# Mutating a minibinder against a MarR family regulator

The target is a MarR family transcriptional regulator from Alphaproteobacteria.

Target sequence: MDHIIHQFFEVSSQLRHALRRGVKEPGAPLSIIEMRGLEFLAREENPRQKELAAYWGITNASASAFVSKMEGLGFIKRRPDPNDKRAAILEVTPVGRTAIARTGKLASQVCRPLFEKLSEQELEQLGHILKKIHPGQQ

Starting binder sequence: SKLLSPEEFQLVVDDLYEIYDLEDNGYKSFDEAVKHIIDVHKLSPDQIKQLYDYFKDDNTPEGKFIKSVLKEALKRVSQ

Co-folded model of the target and the binder:
């Protein structure tokens, strides 16, 4: 049991390092952390900048840097919060959703070599095992 | 005992990598990173040393950053 858990940690570390290096390649629309920030905004109901700041454990000024960058790239738009005139609701645009999907595809491509030695049957068995461990994981 | 369990250890390690990614992209300062470790995880000096030892031979940019955060966190909690 414990040696298998340790091996999962080692594989997880290898995936994380590969993702960090590989997704920074030219043509990647987002870093992994930027993709996670946009995914957070896309799944939250009517999110504001303060929710992002709380999500990342950062100051509002630091969250503003991310929001301004994404807005400048066209990945986020602001709309007025009908319940608070001082606040704006952050919406991920269709271009932003495409950037999330493209970054996710690149992330999958970067991780593929770690699995190349597995047969199709071994990959199916692994997928079944992972679904047992975390059925909600995509 | 006083060390992080394997599950707790991995949660903190994953958070340390996220903190690095935020800092590397300009979304989190070094001081925010150190405060996050101290205020959120409330690690003992022994637990911080446990994490530092895991990274001690890691000379990647992320490993170097994480060691710096842990060293400063250890200094602050050891007052």
């Amino acid at each position: 049991m414990d040696h298998i858990i340790h091996q999962f940690f080692e594989v997880s570390s290898q995936l994380r390092h590969a993702l960090r290096r590989g997704v920074k390649e030219p043509g990647a629309p987002l870093s992994i952390i930027e993709m996670r920030g946009l995914e957070f905004l896309a799944r939250e109901e009517n999110p504001r900048q303060k929710e992002l700041a709380a999500y990342w454990g950062i100051t509002n000024a630091s969250a503003s840097a991310f929001v301004s960058k994404m807005e400048g790239l066209g990945f986020i738009k602001r709309r007025p919060d009908p319940n608070d005139k001082r606040a704006a609701i952050l919406e991920v645009t269709p271009v932003g959703r495409t950037a999330i999907a493209r970054t996710g595809k690149l992330a999958s491509q970067v991780c593929r070599p770690l699995f190349e030695k597995l047969s199709e049957q071994e990959l199916e068995q692994l997928g079944h095992i992972l679904k047992k461990i975390h059925p909600g994981q995509q | 005992s006083k060390l992080l369990s394997p599950e707790e250890f991995q949660l903190v390690v994953d958070d340390l990598y996220e903190i690095y990614d935020l800092e590397d992209n300009g979304y989190k300062s070094f001081d925010e990173a150190v405060k996050h470790i101290i205020d959120v995880h409330k690690l003992s000096p022994d637990q911080i040393k446990q994490l530092y030892d895991y990274f001690k031979d890691d000379n990647t940019p992320e490993g170097k950053f994480i060691k710096s955060v842990l060293k400063e966190a250890l200094k602050r909690v050891s007052q």

All structures and outcomes here are computed predictions, and none has been confirmed by experiment.

## Y17→F, E18→F, Y20→S and E32→I

Q: In the starting binder, our first parent, Y17 and Y20 rest against target R16 and R20. Binder E18 touches target I33 and pairs with R36, while binder E32 hydrogen-bonds to target T59 and S62. What does replacing all four do?

A: The variant scores far below the parent, with no reliable placement on the target. Neither new hydrophobic residue at 18 and 32 can make glutamate's polar bonds, which may be the cause.

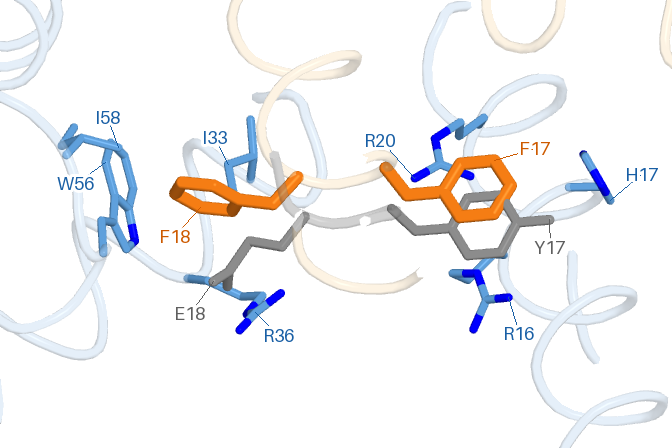
Binder E18→F and Y17→F near target R16, I33 and R36, with old side chains gray, new ones orange and target residues blue. Dashes in these pictures mark polar contacts in a single prediction; the discussion ignores those that don't recur across predictions.

## D24→Q, N25→E and K28→R

Q: Binder D24 forms a salt bridge with target K24, N25 hydrogen-bonds to target S31, and K28 bonds to the target backbone at W56 and G57. How does rearranging these charges fare?

A: Binding is predicted to weaken greatly, and the binder's position becomes uncertain. A new acid near target E34 could be repelled, though the mutations cannot be judged separately.

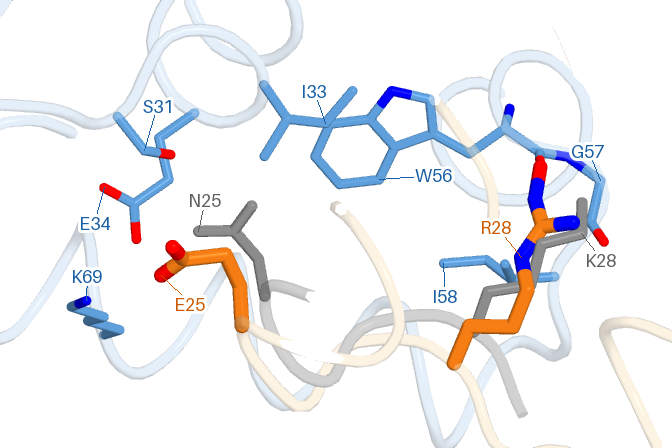
Binder K28→R and N25→E with target S31, E34, W56 and G57.

## K28→I, Y54→F and E62→D

Q: Besides its backbone bonds, binder K28 leans on target I58. Binder Y54 has no steady partner, and E62 engages target H17 and R20. What follows from changing these three?

A: The calculation favors this variant, which becomes the parent. I28 gives up the backbone bonds but stays against target I58, and the shorter D62 keeps both partners. Binder Y27 gains contacts with target S62 and K69, so the loop may sit better, although no single mutation can take the credit.

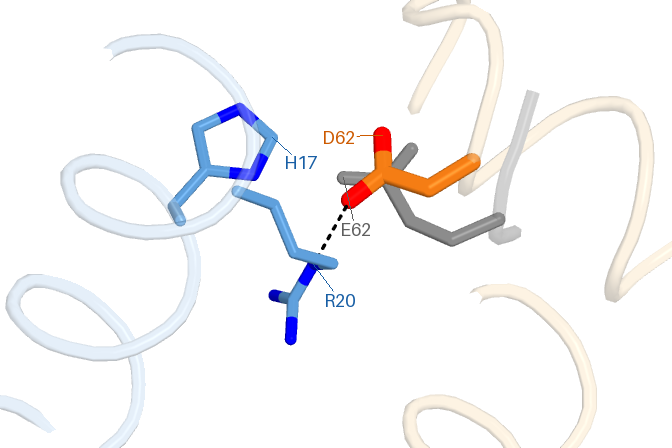
Binder E62→D beside target H17 and R20.

## N25→S

Q: Binder N25, in helix 1, hydrogen-bonds to target S31. How does a smaller polar residue compare?

A: It is inferior by the score. Serine only grazes target S31 and I33, suggesting that the hydrogen bond needs asparagine's reach.

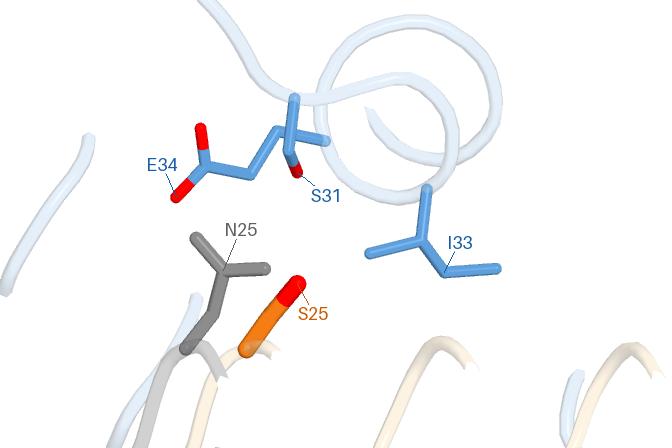
Binder N25→S with target S31, I33 and E34.

## D14→N, Y17→H, H41→L and K75→E

Q: Binder D14 forms a salt bridge with target R16, and Y17 lies against target R16 and R20. Binder H41 and K75 make no lasting contact. What happens when all four change?

A: The modelled interaction gets stronger, and these mutations carry forward. N14 lets go of target R16, but binder H17 both touches it and hydrogen-bonds to it, perhaps making up for the salt bridge. Binder V13 and V40 also gain contacts with target F9 and G57, respectively.

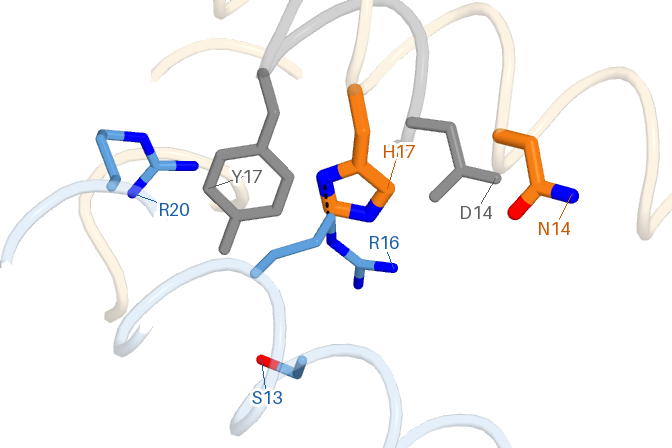
Binder Y17→H and D14→N near target S13, R16 and R20.

## F9→I, E18→R and E32→L

Q: Binder F9 meets the target's own F9, E18 pairs with target R36, and E32 bonds to target T59 and S62. What do two aliphatic residues and a charge reversal bring?

A: They are strongly disfavored by the calculation. I9 loses its contact, R18 lies against target W56 with no salt bridge, and L32 merely brushes the old partners. Losing the polar bonds of both glutamates is a likely reason.

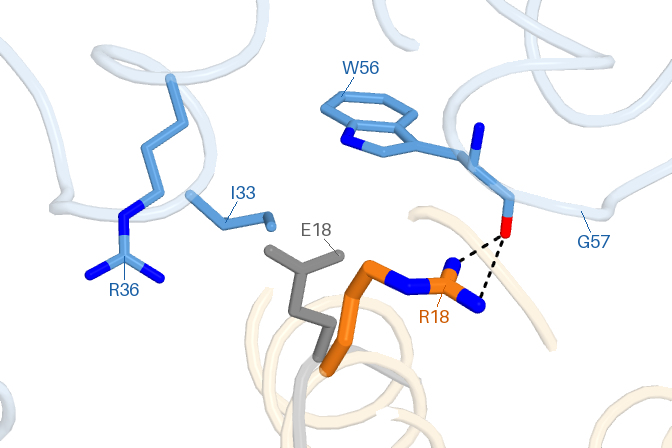
Binder E18→R among target I33, R36 and W56.

## V13→L, H17→V, L22→A and D62→Q

Q: Binder V13 touches target F9, and L22 sits against target I33 and W56. Binder H17 and D62 hold target R16 and R20. How does this set of substitutions score?

A: Far below the parent, and no dependable complex emerges. The variant removes a hydrogen-bonding ring, a charge and some hydrophobic bulk together, and any of them could matter.

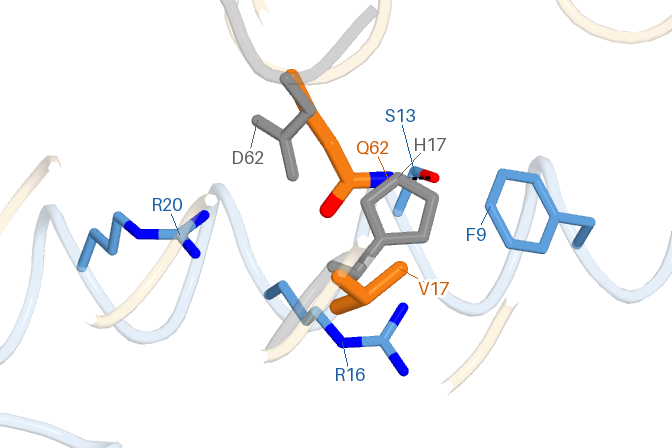
Binder D62→Q and H17→V with target S13, R16 and R20.

## E23→Y

Q: Binder E23 lies in helix 1 without a steady target contact. Does an aromatic ring make a difference here?

A: The score is essentially unchanged, so the parent stays. Tyrosine finds no partner either, probably because this position lies outside the interface.

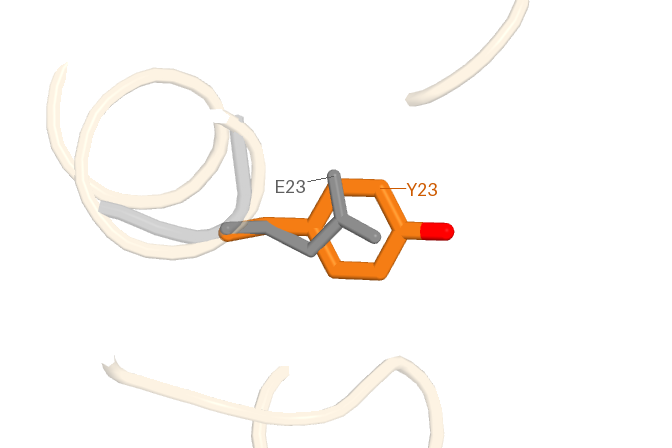
Binder E23→Y, with no target residue near enough to draw.

## H17→S, L22→F, H36→R and D62→E

Q: Binder H17 and D62 engage target R16 and R20, L22 contacts target I33 and W56, and H36 bonds to the backbone of target G57. What comes of resizing them?

A: The modelled interaction gets much weaker. S17 keeps a hydrogen bond, E62 keeps the salt bridge, and F22 even reaches target I58. However, R36 loses its backbone bond, as does binder E32 at target T59, so a looser hold on that target loop may be responsible.

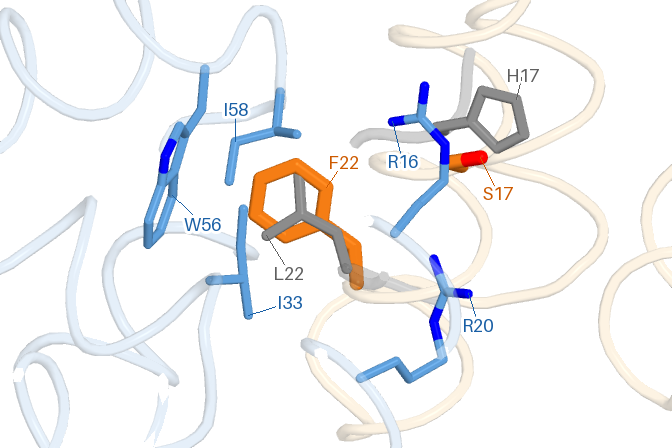
Binder L22→F and H17→S with target R16, I33, W56 and I58.

## H17→Y, Y20→H, L22→A and E32→R

Q: Binder H17 and Y20 lie along target R16 and R20, L22 covers target I33 and W56, and E32 bonds to target T59 and S62. What if the rings trade places, leucine shrinks and the acid turns basic?

A: This variant is far inferior by the score, and its docking is unresolved. Alanine offers little hydrophobic surface and arginine cannot accept hydrogen bonds as glutamate does, both plausible costs.

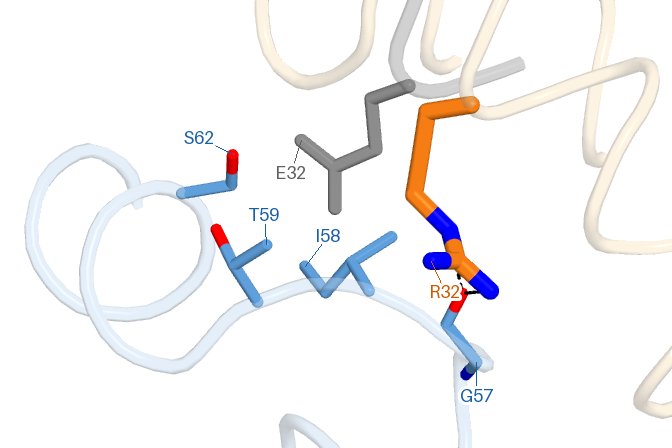
Binder E32→R near target I58, T59 and S62.

## H17→Q, Y27→W, E32→H and V40→Y

Q: Binder Y27 hydrogen-bonds to target E34 and nestles against A65, F66 and K69. Binder H17, E32 and V40 touch target R16, T59 and G57, respectively. How are these replacements received?

A: The calculation heavily disfavors them and gives no trustworthy arrangement. Tryptophan lacks tyrosine's hydroxyl, and the larger residues at 27 and 40 might crowd the target, but neither idea is tested alone.

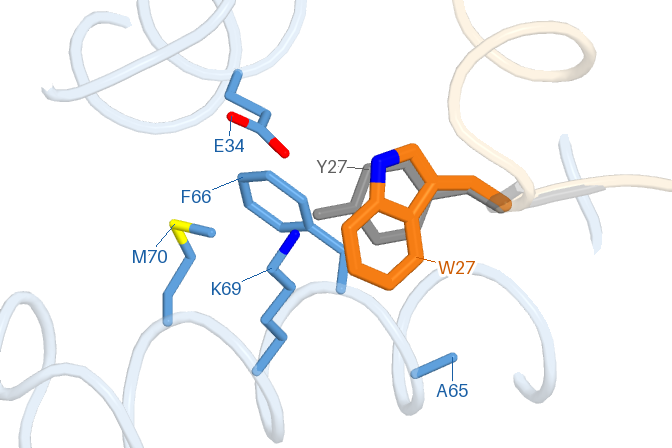
Binder Y27→W with target E34, A65, F66 and K69.

## V13→P, E18→Q and D62→R

Q: Binder V13 contacts target F9, while E18 and D62 form salt bridges with target R36 and R20. What is the effect of adding proline and replacing both acids?

A: The variant scores below the parent. Both salt bridges disappear, Q18 rests on target W56, and binder positions 9 and 13 lose touch with target F9. The missing charge pairs probably contribute, and proline may also disturb helix 1.

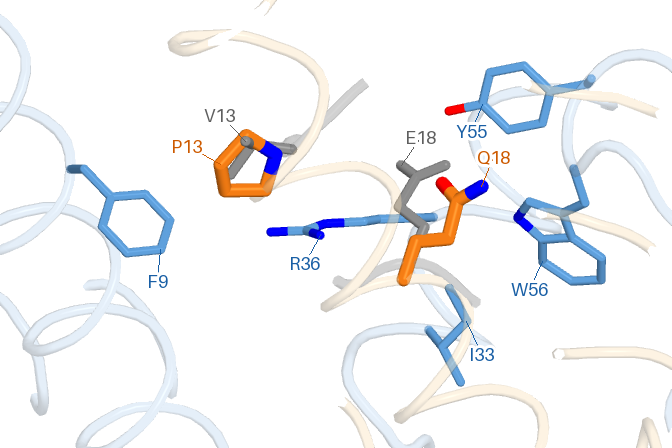
Binder E18→Q and V13→P near target F9, R36 and W56.

## E18→Y

Q: Binder E18 lies against target I33 and pairs with R36. What does tyrosine do as the only mutation?

A: It is predicted to weaken binding sharply. The ring touches target I33 and W56, but the salt bridge is gone and the binder shifts, with Y27 losing its backbone bond to target S62. Aromatic packing seems a poor substitute for the charge pair.

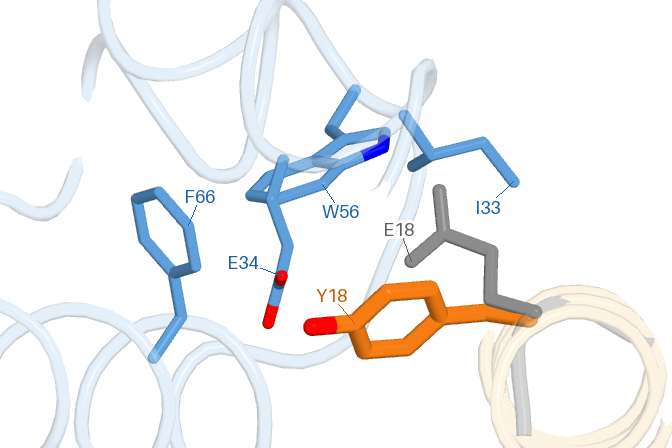
Binder E18→Y with target I33, E34 and W56, the old binder overlaid on the new pose.

## Q10→M

Q: Binder Q10, in helix 1, only skims target F8 and F9. How does methionine compare?

A: It is superior by the score, and the variant becomes the parent. M10 makes no steady contact with the target, so the contacts do not explain the gain.

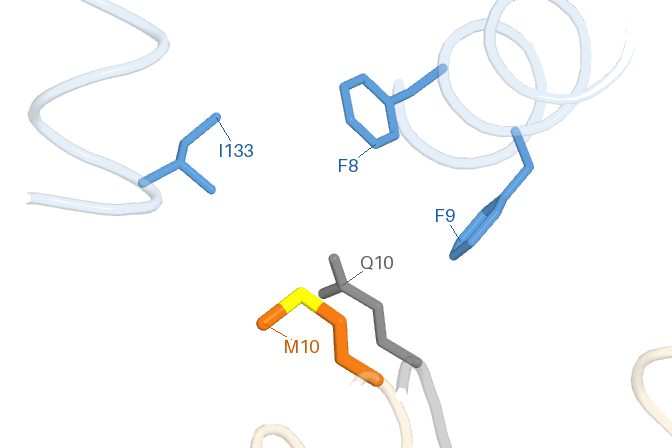
Binder Q10→M near target F8, F9 and I133.

## V12→M, H17→Y and H36→S

Q: Binder V12 has no regular partner, while binder H17 and H36 hydrogen-bond to target R16 and the G57 backbone. Where does changing all three lead?

A: The variant scores about level with the parent, which is retained. Y17 touches target R16 without a hydrogen bond, and S36 meets target I58. Elsewhere, binder E32 loses its bonds to target T59 while Y20 gains one to target R20, so gains and losses may cancel.

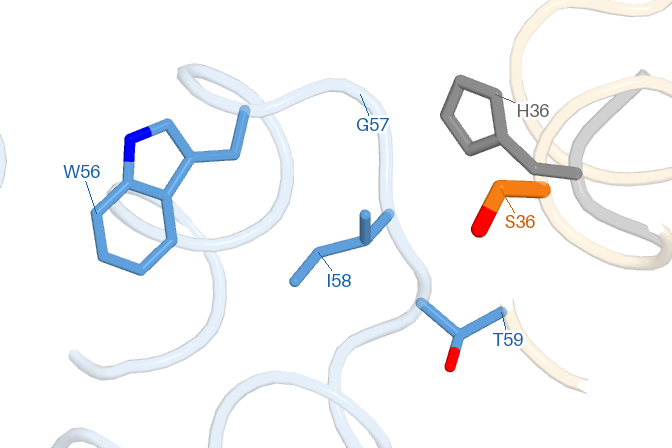
Binder H36→S with target W56, G57, I58 and T59.

## H36→S

Q: Binder H36, in helix 2, rests on target G57 and bonds to its backbone. What does serine do here by itself?

A: The score falls far below the parent's, with no convincing binding position. Serine is probably too short to take over histidine's role. Apparently V12→M, H17→Y or both offset this in the previous variant, showing how a mutation's cost can depend on its companions.

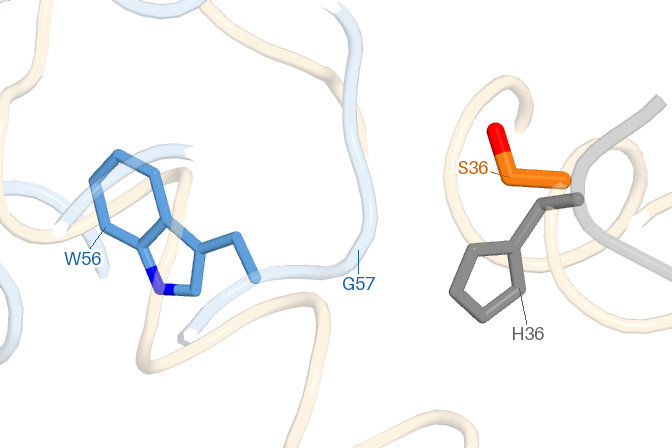
Binder H36→S beside target W56 and G57, the variant overlaid on the parent's pose.

## D21→E, L22→F, D24→V and E32→Y

Q: Binder D21 pairs with target R20 and, like L22, touches target I33. Binder D24 hardly reaches target K24, and E32 bonds to target T59 and S62. How does a bulkier set perform?

A: Predicted binding is much weaker. E21 keeps the salt bridge but leaves target I33, and F22 adds target I58 while binder I28 loses it. Y32 retains the bond to the T59 backbone but not those to the target's side chains, which may account for part of the drop.

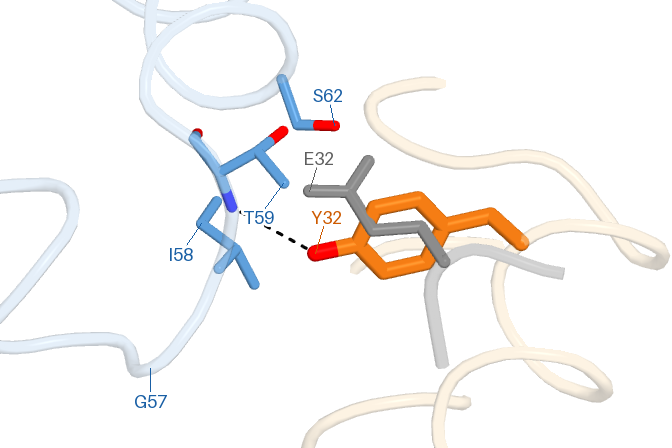
Binder E32→Y near target I58, T59 and S62.

## E18→D, E32→K and F54→V

Q: Binder E18 contacts target I33 and R36, E32 holds target T59 and S62, and in this parent F54 touches target F9. What results from a shorter acid, a charge reversal and a smaller hydrophobic residue?

A: The calculation disfavors the variant by a wide margin. D18 pairs with target R16 and R36 but leaves I33, K32 loses the hydrogen bonds, and V54 no longer reaches target F9. Keeping a negative charge at 18 apparently cannot cover those losses.

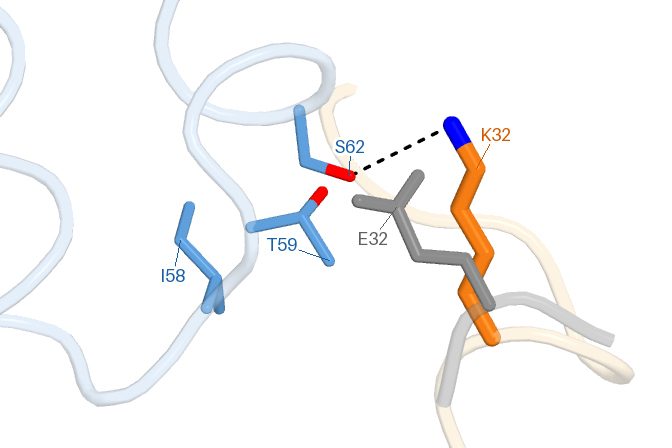
Binder E32→K with target I58, T59 and S62.

## What this target wants from a binder

The best design is the Q10→M variant, which also carries D14→N, Y17→H, K28→I, H41→L, Y54→F, E62→D and K75→E. It scores far above the starting binder, and its interface is predicted with confidence.

Final binder sequence: SKLLSPEEFMLVVNDLHEIYDLEDNGYISFDEAVKHIIDVLKLSPDQIKQLYDFFKDDNTPDGKFIKSVLKEALERVSQ

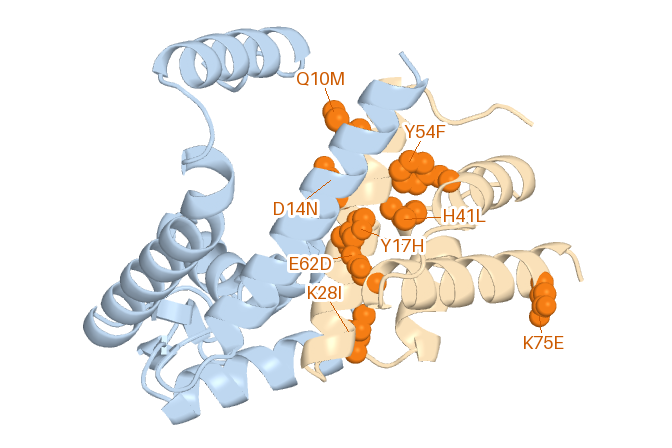
The final complex, with the target pale blue, the binder pale orange and side chains that differ from the start as orange spheres.

The predictions favor acids facing the target's arginines: binder E18 for R36, D21 for R20, and D62 for R16 and R20. The rings of binder H17 and Y20 lie against the same basic surface. Not every salt bridge is needed, since the one from binder D14 disappears in a favored variant.

Hydrophobic contacts come from binder L22 on target I33 and W56, I28 on target I58, V40 on target G57, and F54 on target F9. Binder Y27 combines packing around target F66 with a hydrogen bond to target E34. The calculation also prefers polar side chains with enough reach: N25 for target S31, H36 for the target backbone at G57, and E32 for target T59 and S62.

Single mutations give the clearest predicted warnings: avoid tyrosine at binder position 18 and a lone change to serine at 25 or 36. Every variant that replaces binder L22 or E32 also scores far lower, though always alongside other mutations, so the case for keeping those two is consistent but indirect.